Nanobody mutations against a Bacteroidota toxin

The surface covered by the starting nanobody is mostly helical, with an aromatic patch bordered by acidic side chains and a strand near the N-terminus. It belongs to a toxin from Bacteroidota, possibly one domain of the full protein. Every structure and binding outcome here is computed, and none is measured.

Target sequence: MAKYRLSNTAKEDLIRIHHYGVQKFGLQQADEYFETFFEYFEVIARRPYSFEAVDFIKKGYRRFVCGSDSIYYKVNEQTVDIMAIVGQQDLKNKL

Starting nanobody: DVQLQASGGGSVQAGGSLRLSCVASQNVSSLLYMGWYRQVPGSQRERVALILGRYISYAGSVEGRFTISRDNAKNSIYLQMNNLKPEDSAVYYCRAILDTAYWGQGTQVTVSS

Co-folded model of the target and the binder:
């Protein structure tokens, strides 16, 4: 696996998580957390089958847990598709 | 794929200024993230400045001296570096994110005391 690709949903999730982080923890901490996701995407792309399969949530999906968020992805022939990022910030935003 | 071409590096005396440019092969208006990084040999790349959505941020060591900007008409991202110090000497890389992360080739900045 050489690459990952962000879905539109994952991009929206990243923006939402970053905005929440700015409000709660400040811009510098939010930026650092945002960058950490891209380190995790690289890890996932290098070892796409090393993390939990979550077919019970959605067939073909896998999950990488990072802090209070989970990265949901699926493996295609030459790419890892980052499908969504879900976490406690989502619950707080929805409340 | 997006290709990034960084330029504008060079040698300057301490207190001087340089402007780095990064030209993208595709429209920069749709980029999720645009940023500049730098690296000194033997060290990891250090984030210098970024634009993420409507937010702009800087590393503490360059805040007040460096300014990141973009020009959508020219598909370009800039780093204006003022009051340069010898510790700013590094290879500077631009980075953009759309559907994945893209890196430019580095441009050398050398600041002499």

Numbering is sequential along each chain, without an antibody numbering scheme. The target's aromatic patch is Phe34 and Phe38, with Asp31 and Glu35 beside it, and the nanobody's CDR3 loop meets the target strand from Tyr4 to Leu6. Mutated residues always belong to the nanobody and their contact partners to the target. Each variant is compared with the parent sequence, the best design up to that point.

Variant 1. Tyr55Met and Ser57Asn alter CDR2. Tyr55 packs against the target's His18, Val22 and Leu27 and hydrogen-bonds to His19, while Ser57 touches Leu27 and hydrogen-bonds to Asp31. Predicted binding is weaker, and no reliable complex emerges. Losing the tyrosine's ring and hydroxyl may matter, but the two mutations cannot be separated.

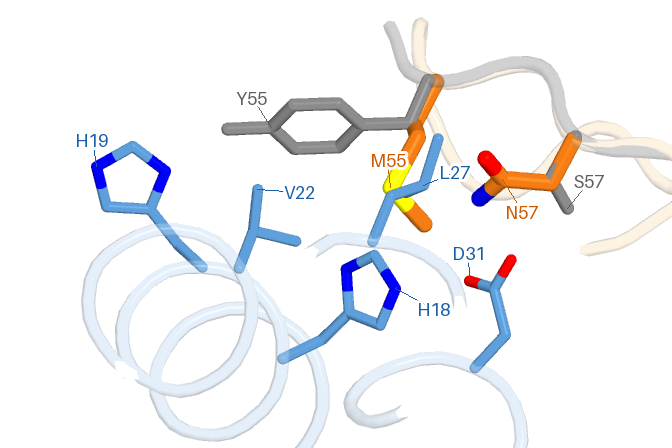
Tyr55Met and Ser57Asn overlaid on the parent pose near target His18, His19, Val22, Leu27 and Asp31, with old side chains gray, new ones orange and target residues blue. In every panel, a dashed line is a polar contact in that particular model; the text follows the consensus of the predictions, so the two can differ.

Variant 2. Ser57Asn is combined with Arg95Gln and Thr100Ile in CDR3. Ser57 contacts Leu27 and Asp31, Arg95 forms a salt bridge with Glu35, and Thr100 rests on Tyr4 and hydrogen-bonds to its backbone. The variant scores far below the parent sequence. Its placement is uncertain, but glutamine lacks arginine's charge and isoleucine lacks threonine's hydroxyl, so lost polar contacts are a plausible cause.

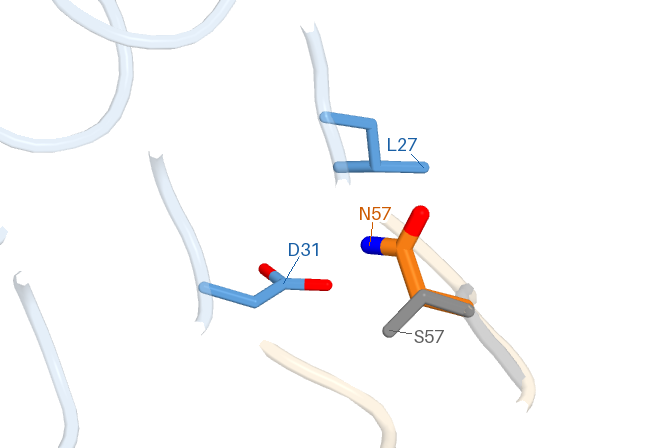
Ser57Asn overlaid on the parent pose beside target Leu27 and Asp31.

Variant 3. Ser57Met and Ile97Phe replace the serine bonded to Asp31 and the CDR3 isoleucine lying against Phe34 and Phe38. A large predicted loss follows, with no dependable pose. Methionine cannot reproduce the serine's hydrogen bond, and phenylalanine may crowd the target's rings.

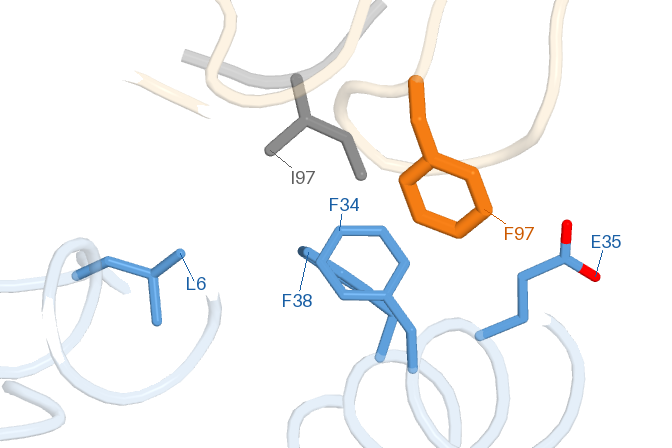
Ile97Phe with target Leu6, Phe34, Glu35 and Phe38.

Variant 4. Tyr102Glu changes a CDR3 residue that only grazes Arg5. This is expected to reduce affinity, and the binding mode becomes uncertain. So marginal a contact does not explain the loss; the tyrosine may help support its own loop.

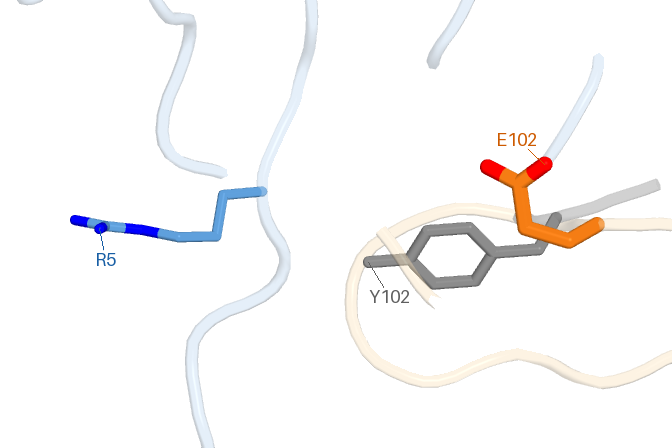
Tyr102Glu beside target Arg5.

Variant 5. Ile97Tyr alone changes the side chain that meets Phe34 and Phe38. The mutation is predicted to destabilize the complex, and no convincing pose is found. This hydrophobic site may suit isoleucine's branched shape more than a longer ring with a polar tip.

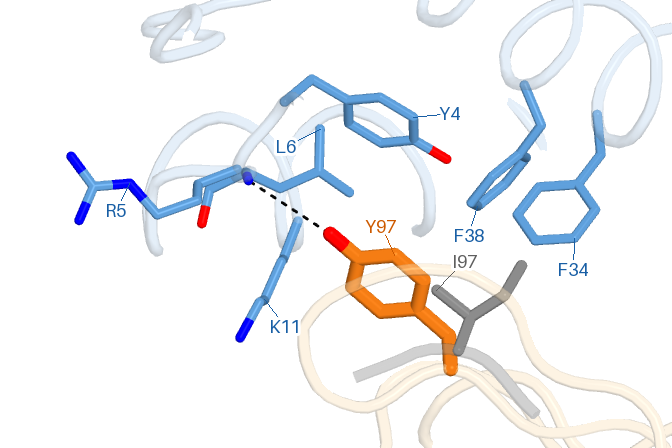
Ile97Tyr with target Tyr4, Arg5, Leu6, Lys11, Phe34 and Phe38.

Variant 6. Leu52Asp replaces a CDR2 leucine nestled against His18 and Phe34. It scores below the parent sequence and cannot be placed reliably. Aspartate probably gives up hydrophobic packing while paying to shed water from its charge.

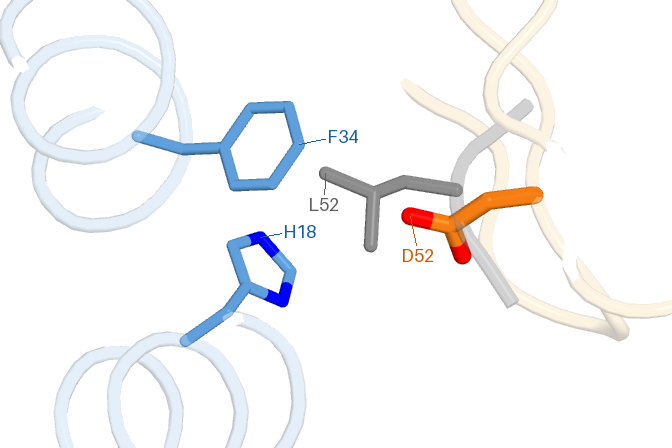
Leu52Asp overlaid on the parent pose near target His18 and Phe34.

Variant 7. Ala101Pro changes a CDR3 alanine that just brushes Tyr4. The result is a predicted gain, and the variant becomes the parent sequence. Pro101 packs against Phe38, the nanobody's Asp99 adds hydrogen bonds to Tyr4 and Leu6, and its Leu52 reaches Ile15. Proline may stiffen the loop in a shape that fits the strand. That apparently outweighs the loss of the nanobody's Tyr33 hydrogen bond to Glu35 and its Tyr55 packing with His18 and Val22.

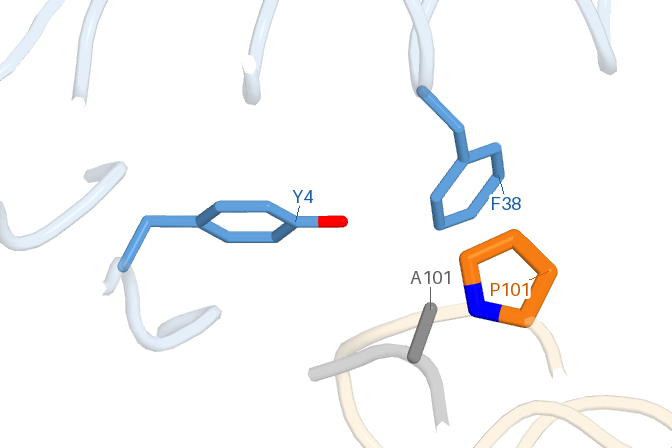
Ala101Pro with target Tyr4 and Phe38.

Variant 8. Arg95Gly, Ile97Val and Asp99Glu all fall in CDR3. Arg95 pairs with Glu35, Ile97 covers Phe34 and Phe38, and Asp99 touches Arg5 and hydrogen-bonds to Tyr4 and Leu6. Predicted binding is much weaker, without a trustworthy pose. Removing a charge, trimming a hydrophobic group and lengthening the acid could each contribute.

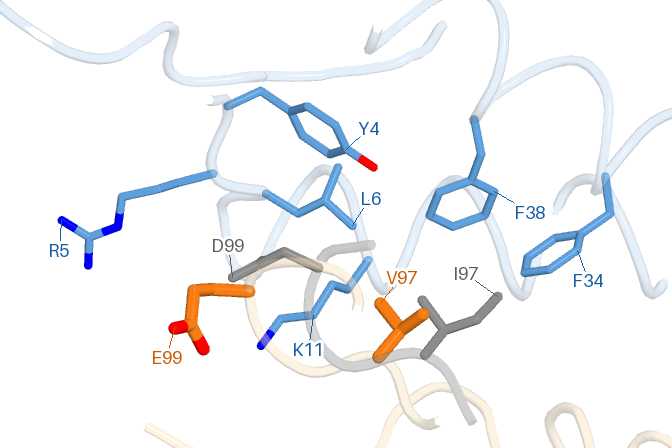
Asp99Glu and Ile97Val with target Tyr4, Arg5, Leu6, Lys11, Phe34 and Phe38.

Variant 9. Pro101Phe replaces the proline resting on Phe38. Affinity is expected to fall sharply, and the complex is no longer modelled with confidence. An aromatic partner for Phe38 apparently cannot make up for proline's compact shape and backbone restraint.

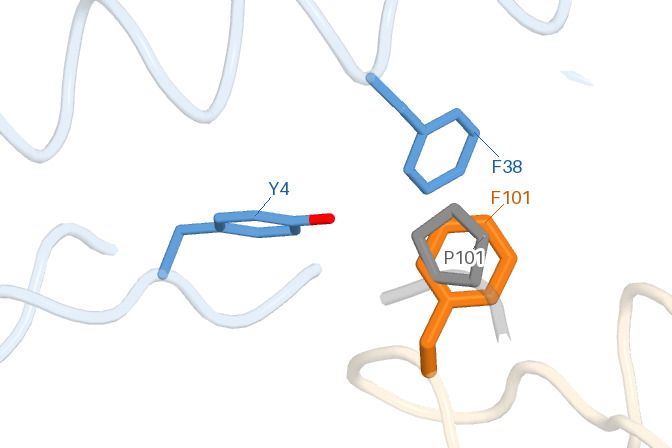
Pro101Phe with target Tyr4 and Phe38.

Variant 10. Tyr33Lys in CDR1 and Thr100Arg in CDR3 replace residues that lie against Phe34 and Tyr4, respectively. The pair scores far above the parent sequence and is carried forward. Lys33 keeps the Phe34 contact and forms salt bridges with Asp31 and Glu35, while Arg100 stays on Tyr4 and reaches Glu42. The nanobody's Leu32 gains Phe34 and Phe38, and its Tyr37 bonds to Asp31, although Asp99 loosens its hold on the strand. Long cationic side chains probably suit this face because their carbon stems pack against rings while their tips reach acids.

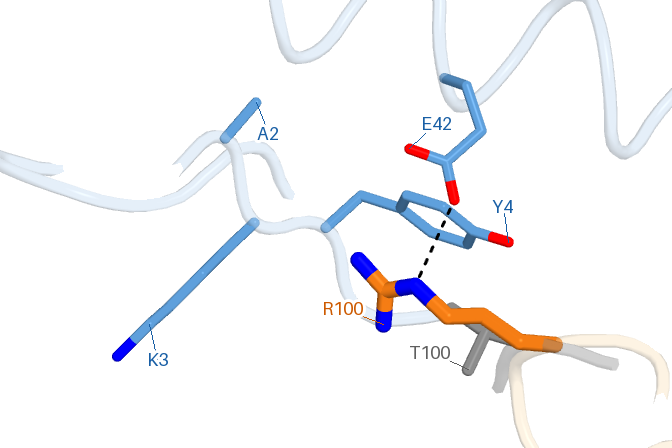
Thr100Arg with target Ala2, Lys3, Tyr4 and Glu42.

Variant 11. Ser29Asn changes a CDR1 residue with no lasting target contact. Predicted binding is essentially unchanged, and the parent sequence stays. Asparagine also remains clear of the target, which likely explains the indifference.

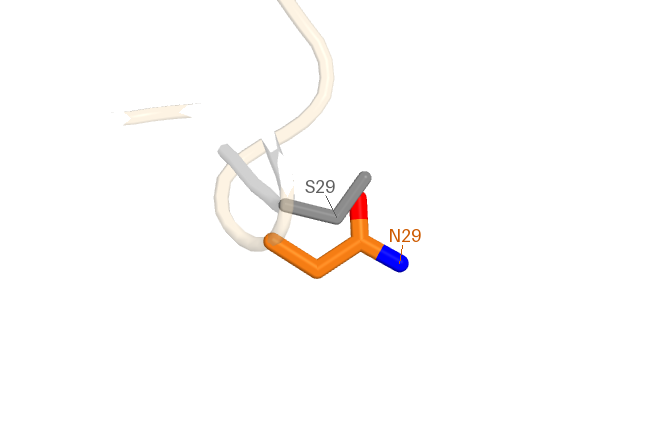
Ser29Asn, with no target residue near enough to draw.

Variant 12. Lys33Tyr and Arg100Glu replace the lysine engaging Asp31, Glu35 and Phe34 and the arginine engaging Tyr4 and Glu42. They are predicted to destabilize the complex greatly. Tyr33 keeps only Phe34, Glu100 merely skims Lys3 and Tyr4, and the nanobody's Leu32 leaves the aromatic patch. The lost salt bridges suggest that positive charge matters here, though neither position is tested alone.

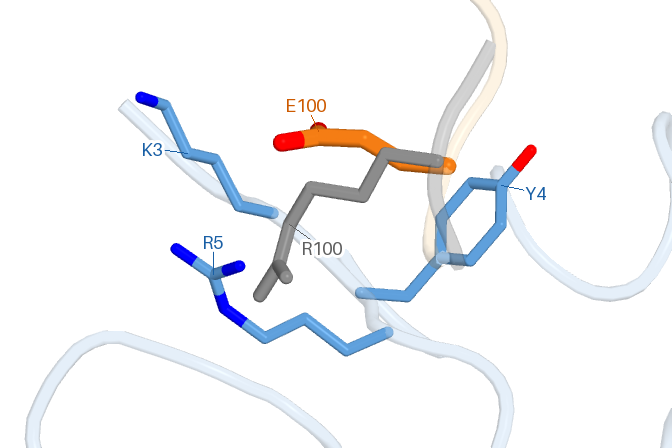
Arg100Glu with target Lys3, Tyr4 and Arg5, with the parent nanobody overlaid on the new pose.

Variant 13. Val28Ile and Leu31Phe change CDR1 residues with no persistent target contact, and Leu98Thr changes a CDR3 residue that grazes Leu6. Predicted binding is stronger, making this the parent sequence. The new side chains add no contacts, so any effect is probably indirect, through loop shape. The nanobody's Asp99 now packs against Leu6 and hydrogen-bonds to its backbone, while Arg100 trades its Glu42 salt bridge for a hydrogen bond to the Tyr4 backbone.

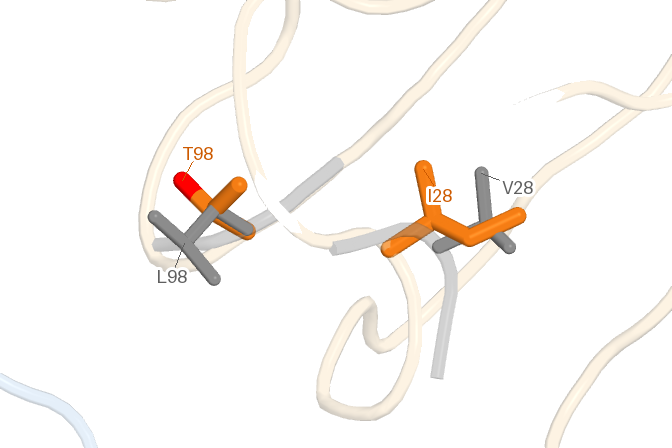
Leu98Thr and Val28Ile, with no target residue near enough to draw.

Variant 14. Arg95Glu, Asp99Leu and Pro101Tyr alter CDR3. Arg95 pairs with Glu35, Asp99 holds Tyr4 and Leu6 and has a salt bridge with Lys11, and Pro101 lies on Phe38. The predicted loss is large. Glu95 puts like charge beside Glu35, Leu99 keeps only the backbone bond to Tyr4, and Tyr101 shifts to Glu35. New salt bridges from the nanobody's framework Arg45 and Arg47 apparently cannot offset the repulsion and lost contacts.

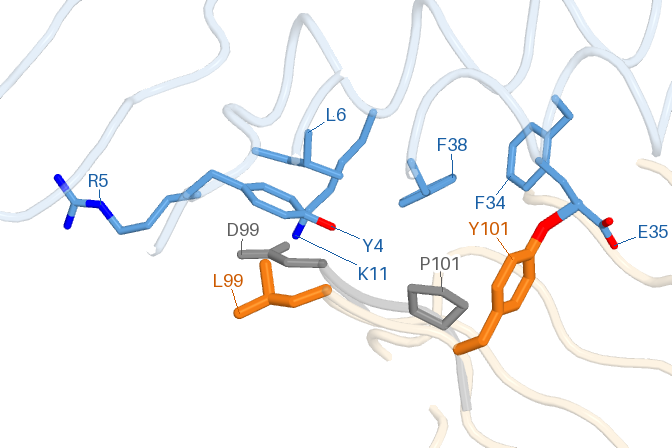
Asp99Leu and Pro101Tyr with target Tyr4, Arg5, Leu6, Lys11, Phe34, Glu35 and Phe38.

Variant 15. Pro101Trp again replaces the proline on Phe38. This variant scores below the parent sequence. Tryptophan covers both Phe38 and Glu35, but the nanobody's Asp99 loses Leu6 and Lys11. As with phenylalanine, giving up proline may disturb the loop's shape, here at the expense of a neighbor's contacts.

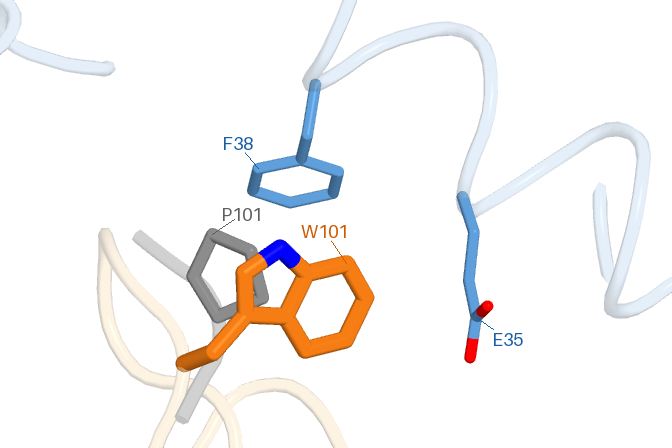
Pro101Trp with target Glu35 and Phe38.

Variant 16. Tyr55Phe, Asp99Thr and Pro101Ile replace the tyrosine now lying on Ile15 and His19, the aspartate holding Tyr4, Leu6 and Lys11, and the proline on Phe38. Together they are expected to reduce affinity markedly. Phe55 preserves its packing, but Thr99 loses the Lys11 salt bridge and Leu6 hydrogen bond, Ile101 only brushes Glu35, and the nanobody's Arg100 leaves Tyr4. This points to CDR3 as the likelier source of the loss.

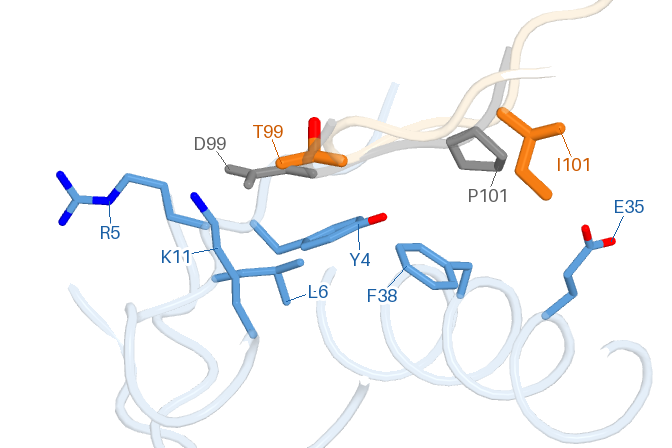
Asp99Thr and Pro101Ile with target Tyr4, Arg5, Leu6, Lys11, Glu35 and Phe38.

Variant 17. Leu32Gln and Tyr55Trp replace the leucine set among Lys11, Ile15, Phe34 and Phe38 and the tyrosine on Ile15 and His19. Predicted binding is weaker. Gln32 keeps only Lys11, hydrogen-bonding to its backbone, and Trp55 keeps only His19. The added bond probably fails to repay the lost hydrophobic packing.

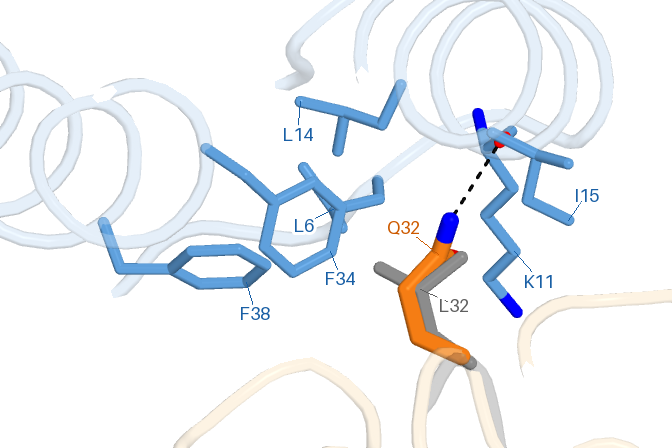
Leu32Gln with target Leu6, Lys11, Leu14, Ile15, Phe34 and Phe38.

The best design overall is variant 13, which carries Val28Ile, Leu31Phe, Tyr33Lys, Leu98Thr, Thr100Arg and Ala101Pro. Its predicted binding is far stronger than that of the starting nanobody, and its interface is confidently modelled.

Final nanobody: DVQLQASGGGSVQAGGSLRLSCVASQNISSFLKMGWYRQVPGSQRERVALILGRYISYAGSVEGRFTISRDNAKNSIYLQMNNLKPEDSAVYYCRAITDRPYWGQGTQVTVSS

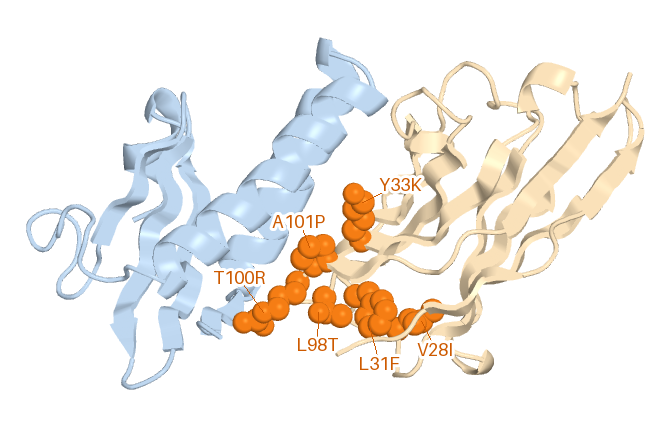
The whole final complex, with the target pale blue, the nanobody pale orange and side chains that differ from the start as orange spheres.

Against this target, the predictions favor aliphatic side chains at nanobody positions 32, 52 and 97, covering the target's Ile15, Phe34 and Phe38. They favor positive charge at 33 and 95 for the target's Asp31 and Glu35, supported by the nanobody's Tyr37 and Arg47. The nanobody's Leu50 and Tyr55 extend the packing to target Leu27 and His19. Along the target strand, the preferred CDR3 has Asp99 holding Leu6 and nearby Lys11, and Arg100 against Tyr4, followed by Pro101 on Phe38. The predictions argue against acids at nanobody positions 52, 95, 100 and 102, a polar residue at 32, aromatic rings at 97 and bulky replacements for Pro101. Only the preferences at 52, 97, 101 and 102 are backed by single mutations, so the others are less certain.